A binder for this site on HsaB, the reductase subunit of a flavin-dependent monooxygenase, has to satisfy several kinds of chemistry at once. Exposed backbone and small hydroxyl side chains offer hydrogen bonds, nonpolar patches offer surface to bury, and charged residues lie among them.

The target sequence is: MTSTAVTAATSVSTIDPAHFRSVMRHLPTGVAAVCSTNPRTATPCGLIVGTFASLSLDPPWVTFSVARTSTSWPAIARNGHFSVSLLADGQQPVCTALAGKNPDKFRSLEWEMSAYGTPHIHGSLGWIDCTLLHQLDGGDHHLIIAAVRDITAAGGGDPLIFHGGRLGSFRETTAA

The starting minibinder, 65 residues long, is: DDYEYLSEEEYQANKKEFEEAKKEAVKIAKKMGAEGDELENEVFRLLLESGELRDFSDTNFYFFR

Co-folded model of the target and the binder:
Amino acid sequence: MTSTAVTAATSVSTIDPAHFRSVMRHLPTGVAAVCSTNPRTATPCGLIVGTFASLSLDPPWVTFSVARTSTSWPAIARNGHFSVSLLADGQQPVCTALAGKNPDKFRSLEWEMSAYGTPHIHGSLGWIDCTLLHQLDGGDHHLIIAAVRDITAAGGGDPLIFHGGRLGSFRETTAA
Amino acid sequence: DDYEYLSEEEYQANKKEFEEAKKEAVKIAKKMGAEGDELENEVFRLLLESGELRDFSDTNFYFFR
């Protein structure tokens, strides 16, 4: 039994990238810093993701996506351990520094080395210390699954938000 | 790939290029009247649009291409 499914799949495969982006950008994300130590140079390295999320409570797993073009991910993956800092409102400069291509990213940041040998960024809402479990094919991204080794709340505060190509802050909705 | 594979010359050039792009973004944002958090938001936006943020990954936003 041949089917129209082959024809339908062919017609769906040509989504215009500009249109795809114009729709997807409406979905806001948090901002998280994924930091590790380059095992070859013993220096800190890091990058920024907007797609960080919890994946499972039992076992305690997290997930995020990293562009295949990332210059920092190869060293993080080679280490196999990293810490995630949940960025707070006001940490735009941290986001800019870690997202940039400047190899001396940590010079301007306030951070400390965790007990796991991976950086924690000061001022964050919390820290999640991770071991890399899976790096899966996500097309033009790697889909990452990691096991949580430790997790720490760093006090209160509002998150840094990314929406529509802009950084912003959380504002509670009010009665209309 | 990994920035540690760069020659010393390439390393310093990348560092200088990013810092110059950031200074230019700051200058542009200030001319637009941005201050404080607004300035930092505008600097980020300008760097994102210019392709200087190669280590930013957000599948809800694709700035490349």

The binder meets HsaB with its N-terminal loop, two helices and a long loop after the second helix. All structures and effects described here are computed, and none has been confirmed by experiment. Each step alters the parent sequence, meaning the best design so far, and every change is in the binder.

Step 1, Glu4Pro/Glu19Tyr/Asn60Phe, seems to hurt predicted binding badly, and the parent sequence stays. In the parent, Glu19 on the first helix hydrogen-bonds to target Asn102, while Asn60 in the long loop bonds to the backbone of target Arg25 and Leu27. Glu4 only grazes the target. Phenylalanine cannot replace an amide's hydrogen bonds, but the variant has no reliable modelled placement, so the cause remains open.

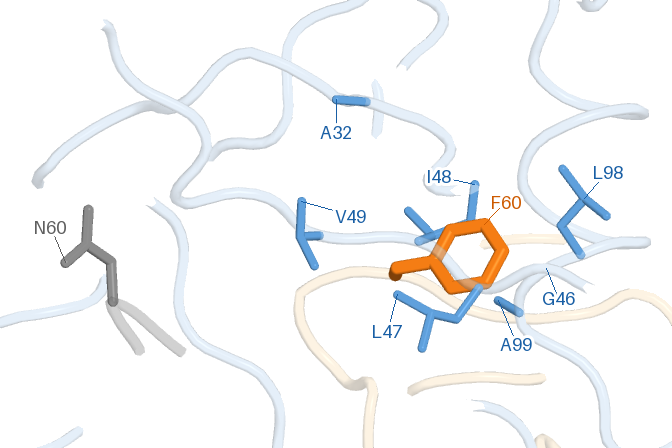
Asn60Phe, with the variant laid onto the earlier design's pose near target Leu47, Ile48 and Ala99, shows the old side chain in gray, the new in orange and target residues in blue. Throughout, dashed lines are the polar contacts of just the one model drawn; a bond that most other predictions lack is treated as absent in the text.

Step 2 builds Lys15Asn/Phe44Thr/Arg54Tyr from the parent sequence, and the variant is predicted to be much the weaker binder. The changes remove Lys15, which forms a salt bridge with target Asp104, and the Phe44 ring, which rests on target Cys95, Phe162 and Leu167. Arg54, beside target Lys101, also goes. Threonine probably covers the nonpolar patch poorly, though the new complex is too uncertain to show this. Nothing is kept.

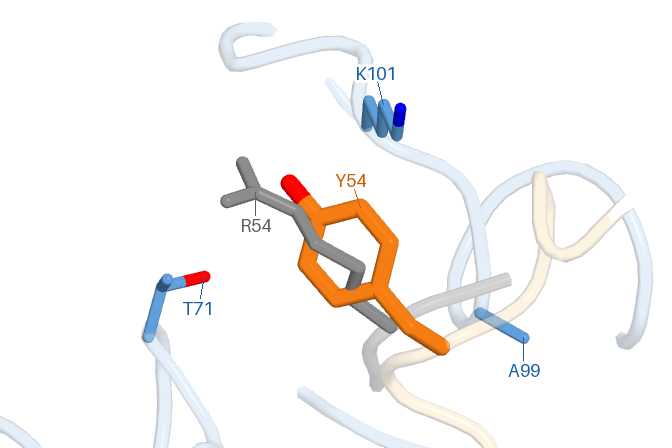
Arg54Tyr is shown with target Thr71, Ala99 and Lys101.

Step 3, Glu4Asp/Asp58Phe/Tyr62Glu, is flagged as a predicted affinity loss and set aside. Asp4 gains salt bridges with target Arg40 and Arg78. However, Phe58 cannot make the aspartate's hydrogen bond to target Thr29, and Glu62 gives up the tyrosine's packing against target Phe20, Arg21 and His141. The new charge pairs apparently fail to repay the losses in the long loop.

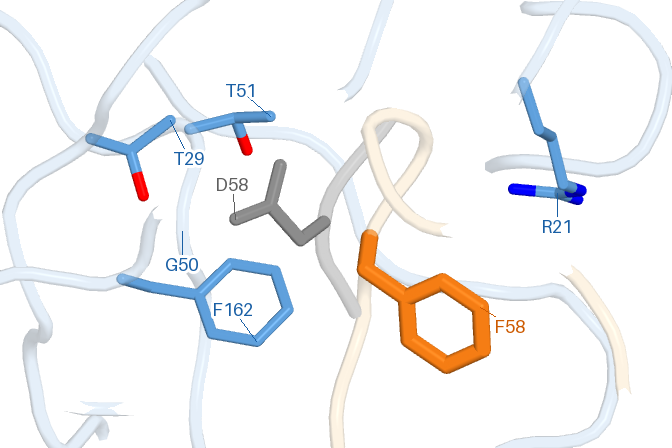
Asp58Phe is shown with target Thr29, Gly50 and Phe162.

With Glu19Tyr/Phe44Trp/Asp55Asn in step 4, the binder is expected to bind more loosely, so the parent stands. Tyr19 adds contact with target Asp104, and Trp44 adds a hydrogen bond to the backbone of target Gly165. Asn55 preserves the hydrogen bonds to target Ser70, Thr71 and Ser72 but, being neutral, loses the salt bridge to target Lys105. That charge may matter, although binder Asp58 also loses its bond to target Thr29.

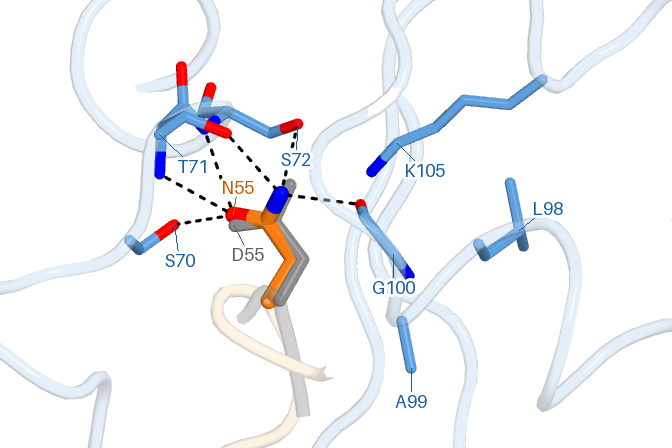
Asp55Asn is shown with target Ser70, Thr71, Ser72 and Lys105.

For step 5, Asp2Glu/Phe18Leu/Arg54Tyr, computed affinity declines sharply, and the changes are dropped. In the parent, Phe18 lies against target Gly100 and Asn102, where a flat ring may fit better than branched leucine, while Asp2 hardly reaches the target. No dependable complex emerges. Both variants carrying Tyr54 share this fate, but each also replaces an interface phenylalanine, so the tyrosine cannot be singled out.

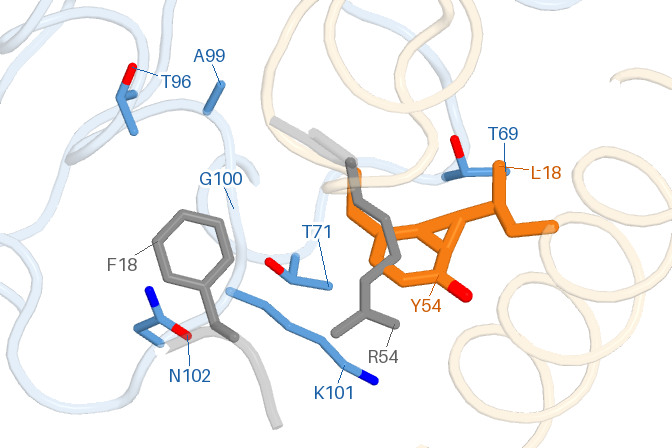
Arg54Tyr and Phe18Leu are shown with target Ala99, Gly100, Lys101 and Asn102.

In step 6, Leu48Phe/Tyr62Pro, the binder's modelled hold is far weaker, and the parent remains. Leu48 on the second helix fits against target Phe162 and Gly165, whereas the larger Phe48 finds no lasting contact. Pro62 still meets target Phe20 and Arg21 but no longer His141. Binder Glu40 and Asn41 lose contacts too, suggesting that the second helix sits less well.

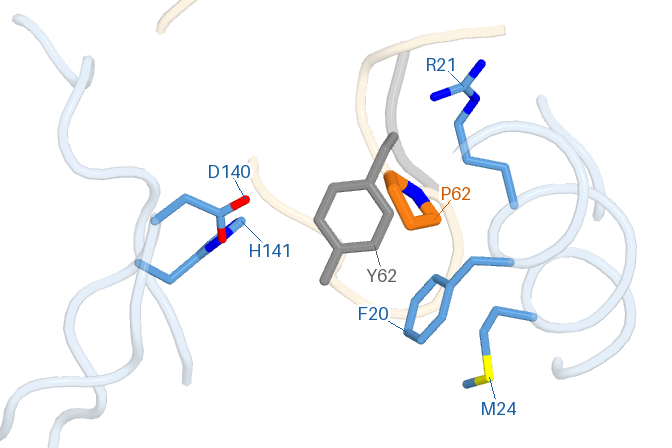
Tyr62Pro is shown with target Phe20, Arg21 and His141.

Step 7, Asp37Asn/Arg54Thr/Phe61Tyr, seems to help predicted binding, and all three changes enter the parent sequence. Asn37 removes a negative charge near target Asp89. Thr54 keeps the backbone hydrogen bond to target Ala99 while taking a positive side chain away from target Lys101. Tyr61 covers the same residues as phenylalanine did: target Arg25, Phe162, Gly164 and Gly165. Relief of charge repulsion is a plausible explanation, though no change is tested alone.

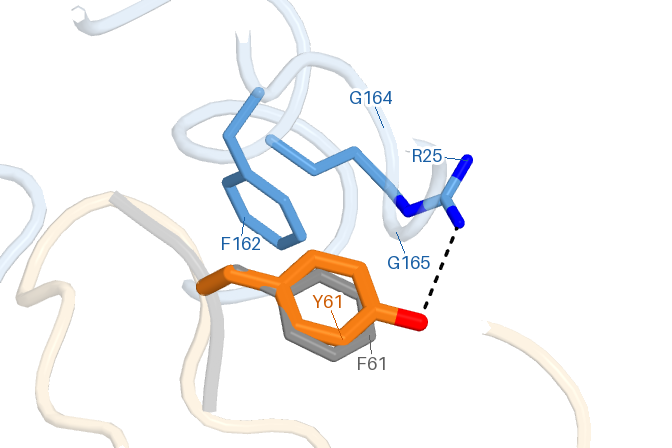
Phe61Tyr is shown with target Arg25, Phe162, Gly164 and Gly165.

Step 8 builds Leu47Arg/Asp58Ser/Tyr62Pro from this new parent, giving a much weaker predicted binder that is discarded. Binder position 47 only brushes target Thr96 with either side chain. The shorter Ser58 loses the hydrogen bond to target Thr29 and the contact with Gly50. Pro62 retains packing against target Phe20 and Arg21, but its ring restricts the backbone, which could contribute in both variants that carry it.

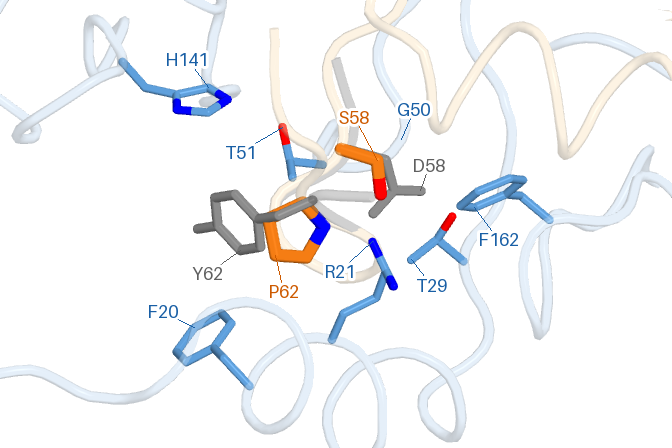
Asp58Ser and Tyr62Pro are shown with target Phe20, Arg21, Thr29 and Phe162.

Step 9, Glu40Phe/Thr54Ser/Phe63Asp, registers as a large predicted affinity loss and is not carried forward. Phe40 keeps the glutamate's contact with target Pro93 but leaves Gln92, and binder Asn41 loses its hydrogen bond to that same glutamine. Ser54 preserves the backbone bond to target Ala99, and position 63 makes no stable contact either way. Disruption around target Gln92 is one possible cause.

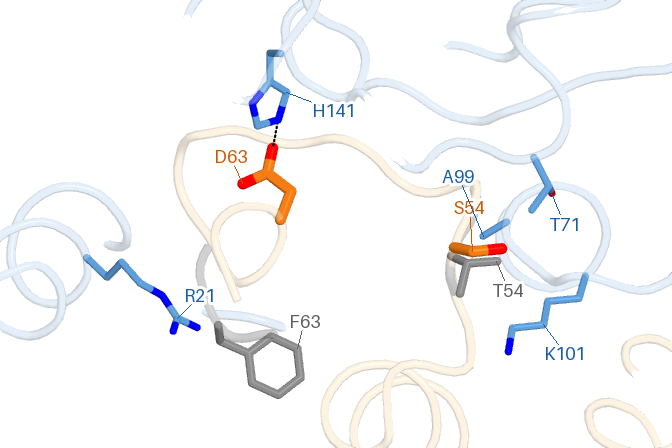
Thr54Ser and Phe63Asp are shown with target Arg21, Ala99, Lys101 and His141.

With Lys15Ala/Phe56Val in step 10, the binder is modelled as binding far more loosely, so the parent is retained. Ala15 removes a positive charge near target Arg107, which would ordinarily be welcome. Val56 still touches target Ile48 and Ala99 but falls short of Phe162, and binder Asp58 comes away from target Thr29. The long loop may need the full ring to stay seated.

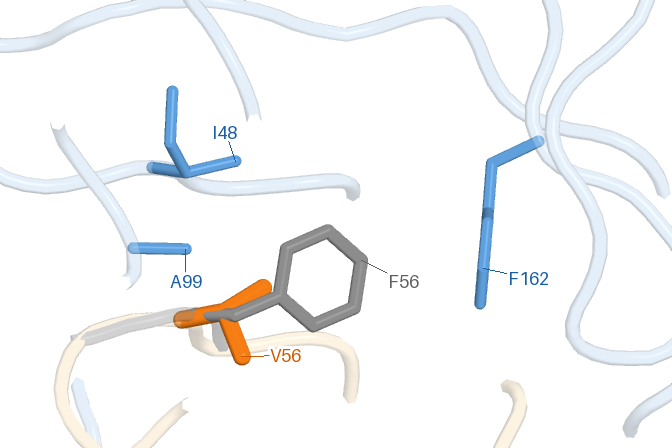
Phe56Val is shown with target Ile48, Ala99 and Phe162.

For step 11, Asn60Trp/Tyr62Ile, predicted affinity declines, and neither change is kept. Trp60 spreads across target Arg21, Met24, Arg25 and the Phe162 region, but forfeits the hydrogen bonds to the target backbone. Ile62 leaves target Phe20 and Arg21, and binder Asp58 loses target Thr29 and Gly50. Broader packing at one position seems not to offset the disturbance around it.

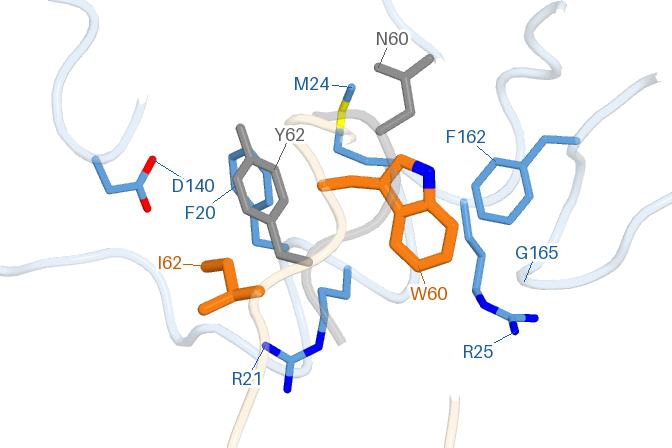
Asn60Trp and Tyr62Ile are shown with target Phe20, Arg21, Met24, Arg25 and Phe162.

In step 12, Asn14Leu/Leu53Met/Phe63Ser, the computed hold on the target is stronger, and the variant becomes the parent sequence. Leu14 settles against target Pro103, which asparagine only skimmed. The longer, flexible Met53 extends leucine's contact with target Ala99 to Thr96 and Gly100. Ser63 remains without a lasting partner. Binder Tyr3 also gains packing against target Thr71, Asn102 and Pro103, so the benefit may be spread over several positions.

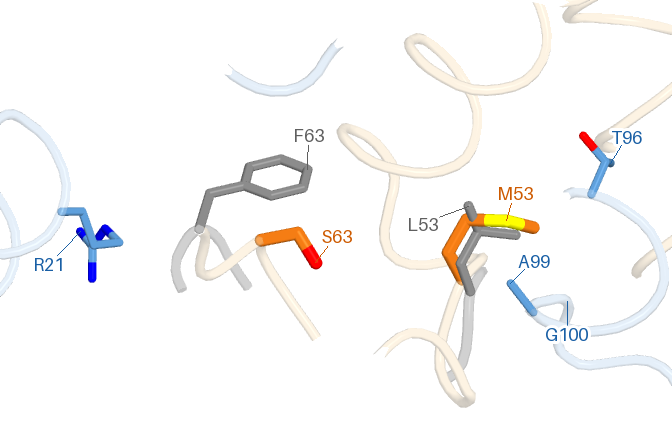
Leu53Met and Phe63Ser are shown with target Arg21, Thr96, Ala99 and Gly100.

Step 13, Asp1Phe/Tyr11Trp/Phe18Met, is flagged for a large loss of predicted affinity and left behind. Phe1 finds no stable partner, Trp11 loses the tyrosine's contact with target Asp104, and Met18 reaches only target Gly100 where phenylalanine also covered Lys101 and Asn102. Binder Tyr3 and Leu14 both release target Pro103, suggesting that these residues grip the target loop as a group.

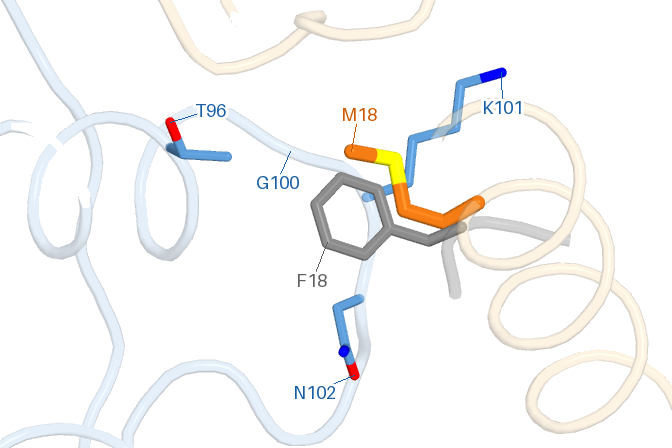
Phe18Met is shown with target Gly100, Lys101 and Asn102.

With Arg45Lys/Glu52Trp/Asn60Phe in step 14, the binder is expected to bind about as well as the parent, which stays in place. Lys45 leaves a positive charge beside target Arg166, as before. Trp52 adds packing against target Lys101. Phe60 trades hydrogen bonds to the target backbone for contact with target Phe20, and binder Asp58 loses target Thr29. Gains and losses may cancel, or each may be small.

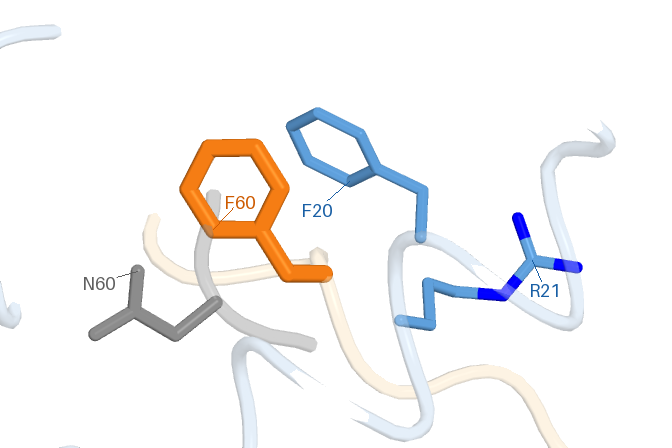
Asn60Phe is shown with target Phe20 and Arg21, with the old binder laid onto the new pose.

For step 15, Glu4Trp/Phe44Ile, modelled affinity falls steeply, and the variant is dropped. In the current parent, Glu4 hydrogen-bonds to target Asn38 and pairs with Arg40 and Arg78, all of which tryptophan abandons. Ile44 touches target Gln92 and Leu167 but loses Cys95 and Phe162. Either the missing charge or the missing ring could account for the result.

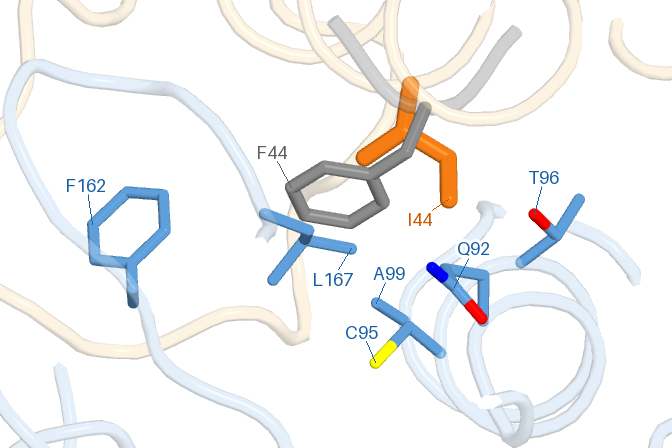
Phe44Ile is shown with target Gln92, Cys95, Phe162 and Leu167.

In step 16, Glu40Gln/Glu52Trp, the predicted hold is stronger, and both changes join the parent sequence. Gln40 keeps the glutamate's contacts with target Gln92 and Pro93 without its charge. Trp52 retains the backbone hydrogen bond to target Lys101 and adds packing there, as suits a broad indole beside a long lysine. This fits the idea that other changes masked a Trp52 benefit in step 14, but Gln40 may also be responsible.

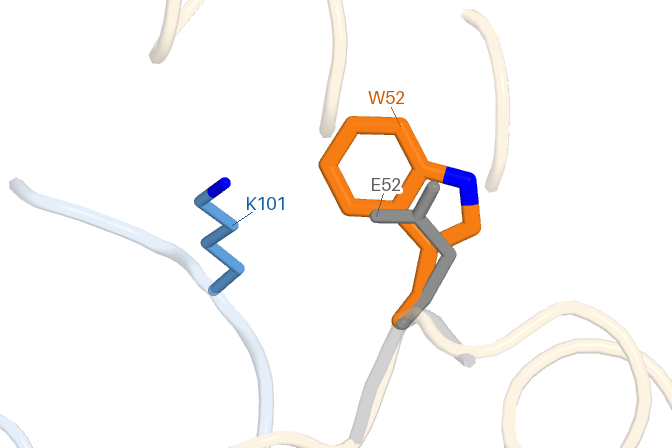
Glu52Trp is shown with target Lys101.

Step 17, Phe18Glu/Met53Gln/Asp58Glu, seems to hurt predicted binding severely, leaving the parent unchanged. Glu18 and Gln53 make new hydrogen bonds to the target backbone, yet both lose target Gly100, and binder Tyr3 lets go of target Asn102 and Pro103. Glu58 reproduces the aspartate's contacts. Polar groups must shed water to enter an interface, and the new bonds may not repay that cost.

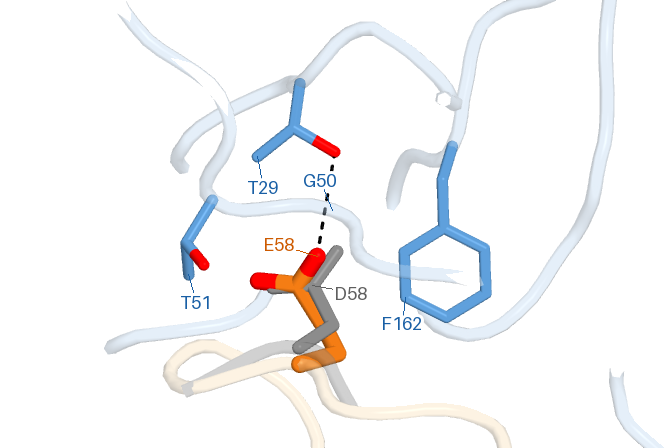
Asp58Glu is shown with target Thr29, Gly50 and Phe162.

The best design is the parent sequence from step 16. It carries Asn14Leu/Asp37Asn/Glu40Gln/Glu52Trp/Leu53Met/Arg54Thr/Phe61Tyr/Phe63Ser and is predicted to bind far better than the starting design.

Its sequence is: DDYEYLSEEEYQALKKEFEEAKKEAVKIAKKMGAEGNELQNEVFRLLLESGWMTDFSDTNYYSFR

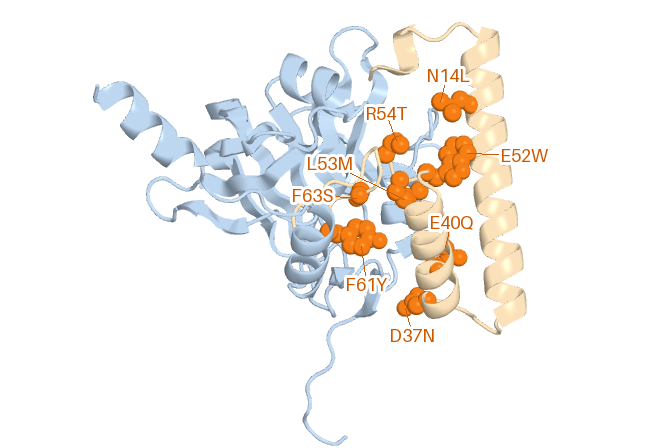
The final complex is shown with the target in pale blue, the binder in pale orange and the side chains that differ from the start as orange spheres.

The predictions favor a binder whose long loop, from position 52 to 62, pairs with the HsaB backbone while the helices cover neighboring patches. Because changes come in groups, individual preferences are inferences. The loop's favored polar residues are Asp55 for target Ser70 to Ser72 and Lys105, Asp58 for target Thr29 and, less firmly, Asn60 for the target backbone. Among them belong Trp52 against target Lys101, nonpolar Met53 over Gly100, a compact Thr54, Phe56 reaching target Phe162, and aromatic rings at 61 and 62 beside target Arg25 and Phe20.

On the helices, the predictions favor Tyr11, Leu14 and Phe18 along target Gly100 to Pro103, Phe44 and Leu48 around target Phe162, and neutral amides at 37, 40 and 41 near target Gln92. An acid at binder position 4 suits target Arg40. They disfavor removing the rings at 18, 44 and 56, putting polar side chains at 18 and 53, placing proline at 62, and adding bulk that displaces established contacts.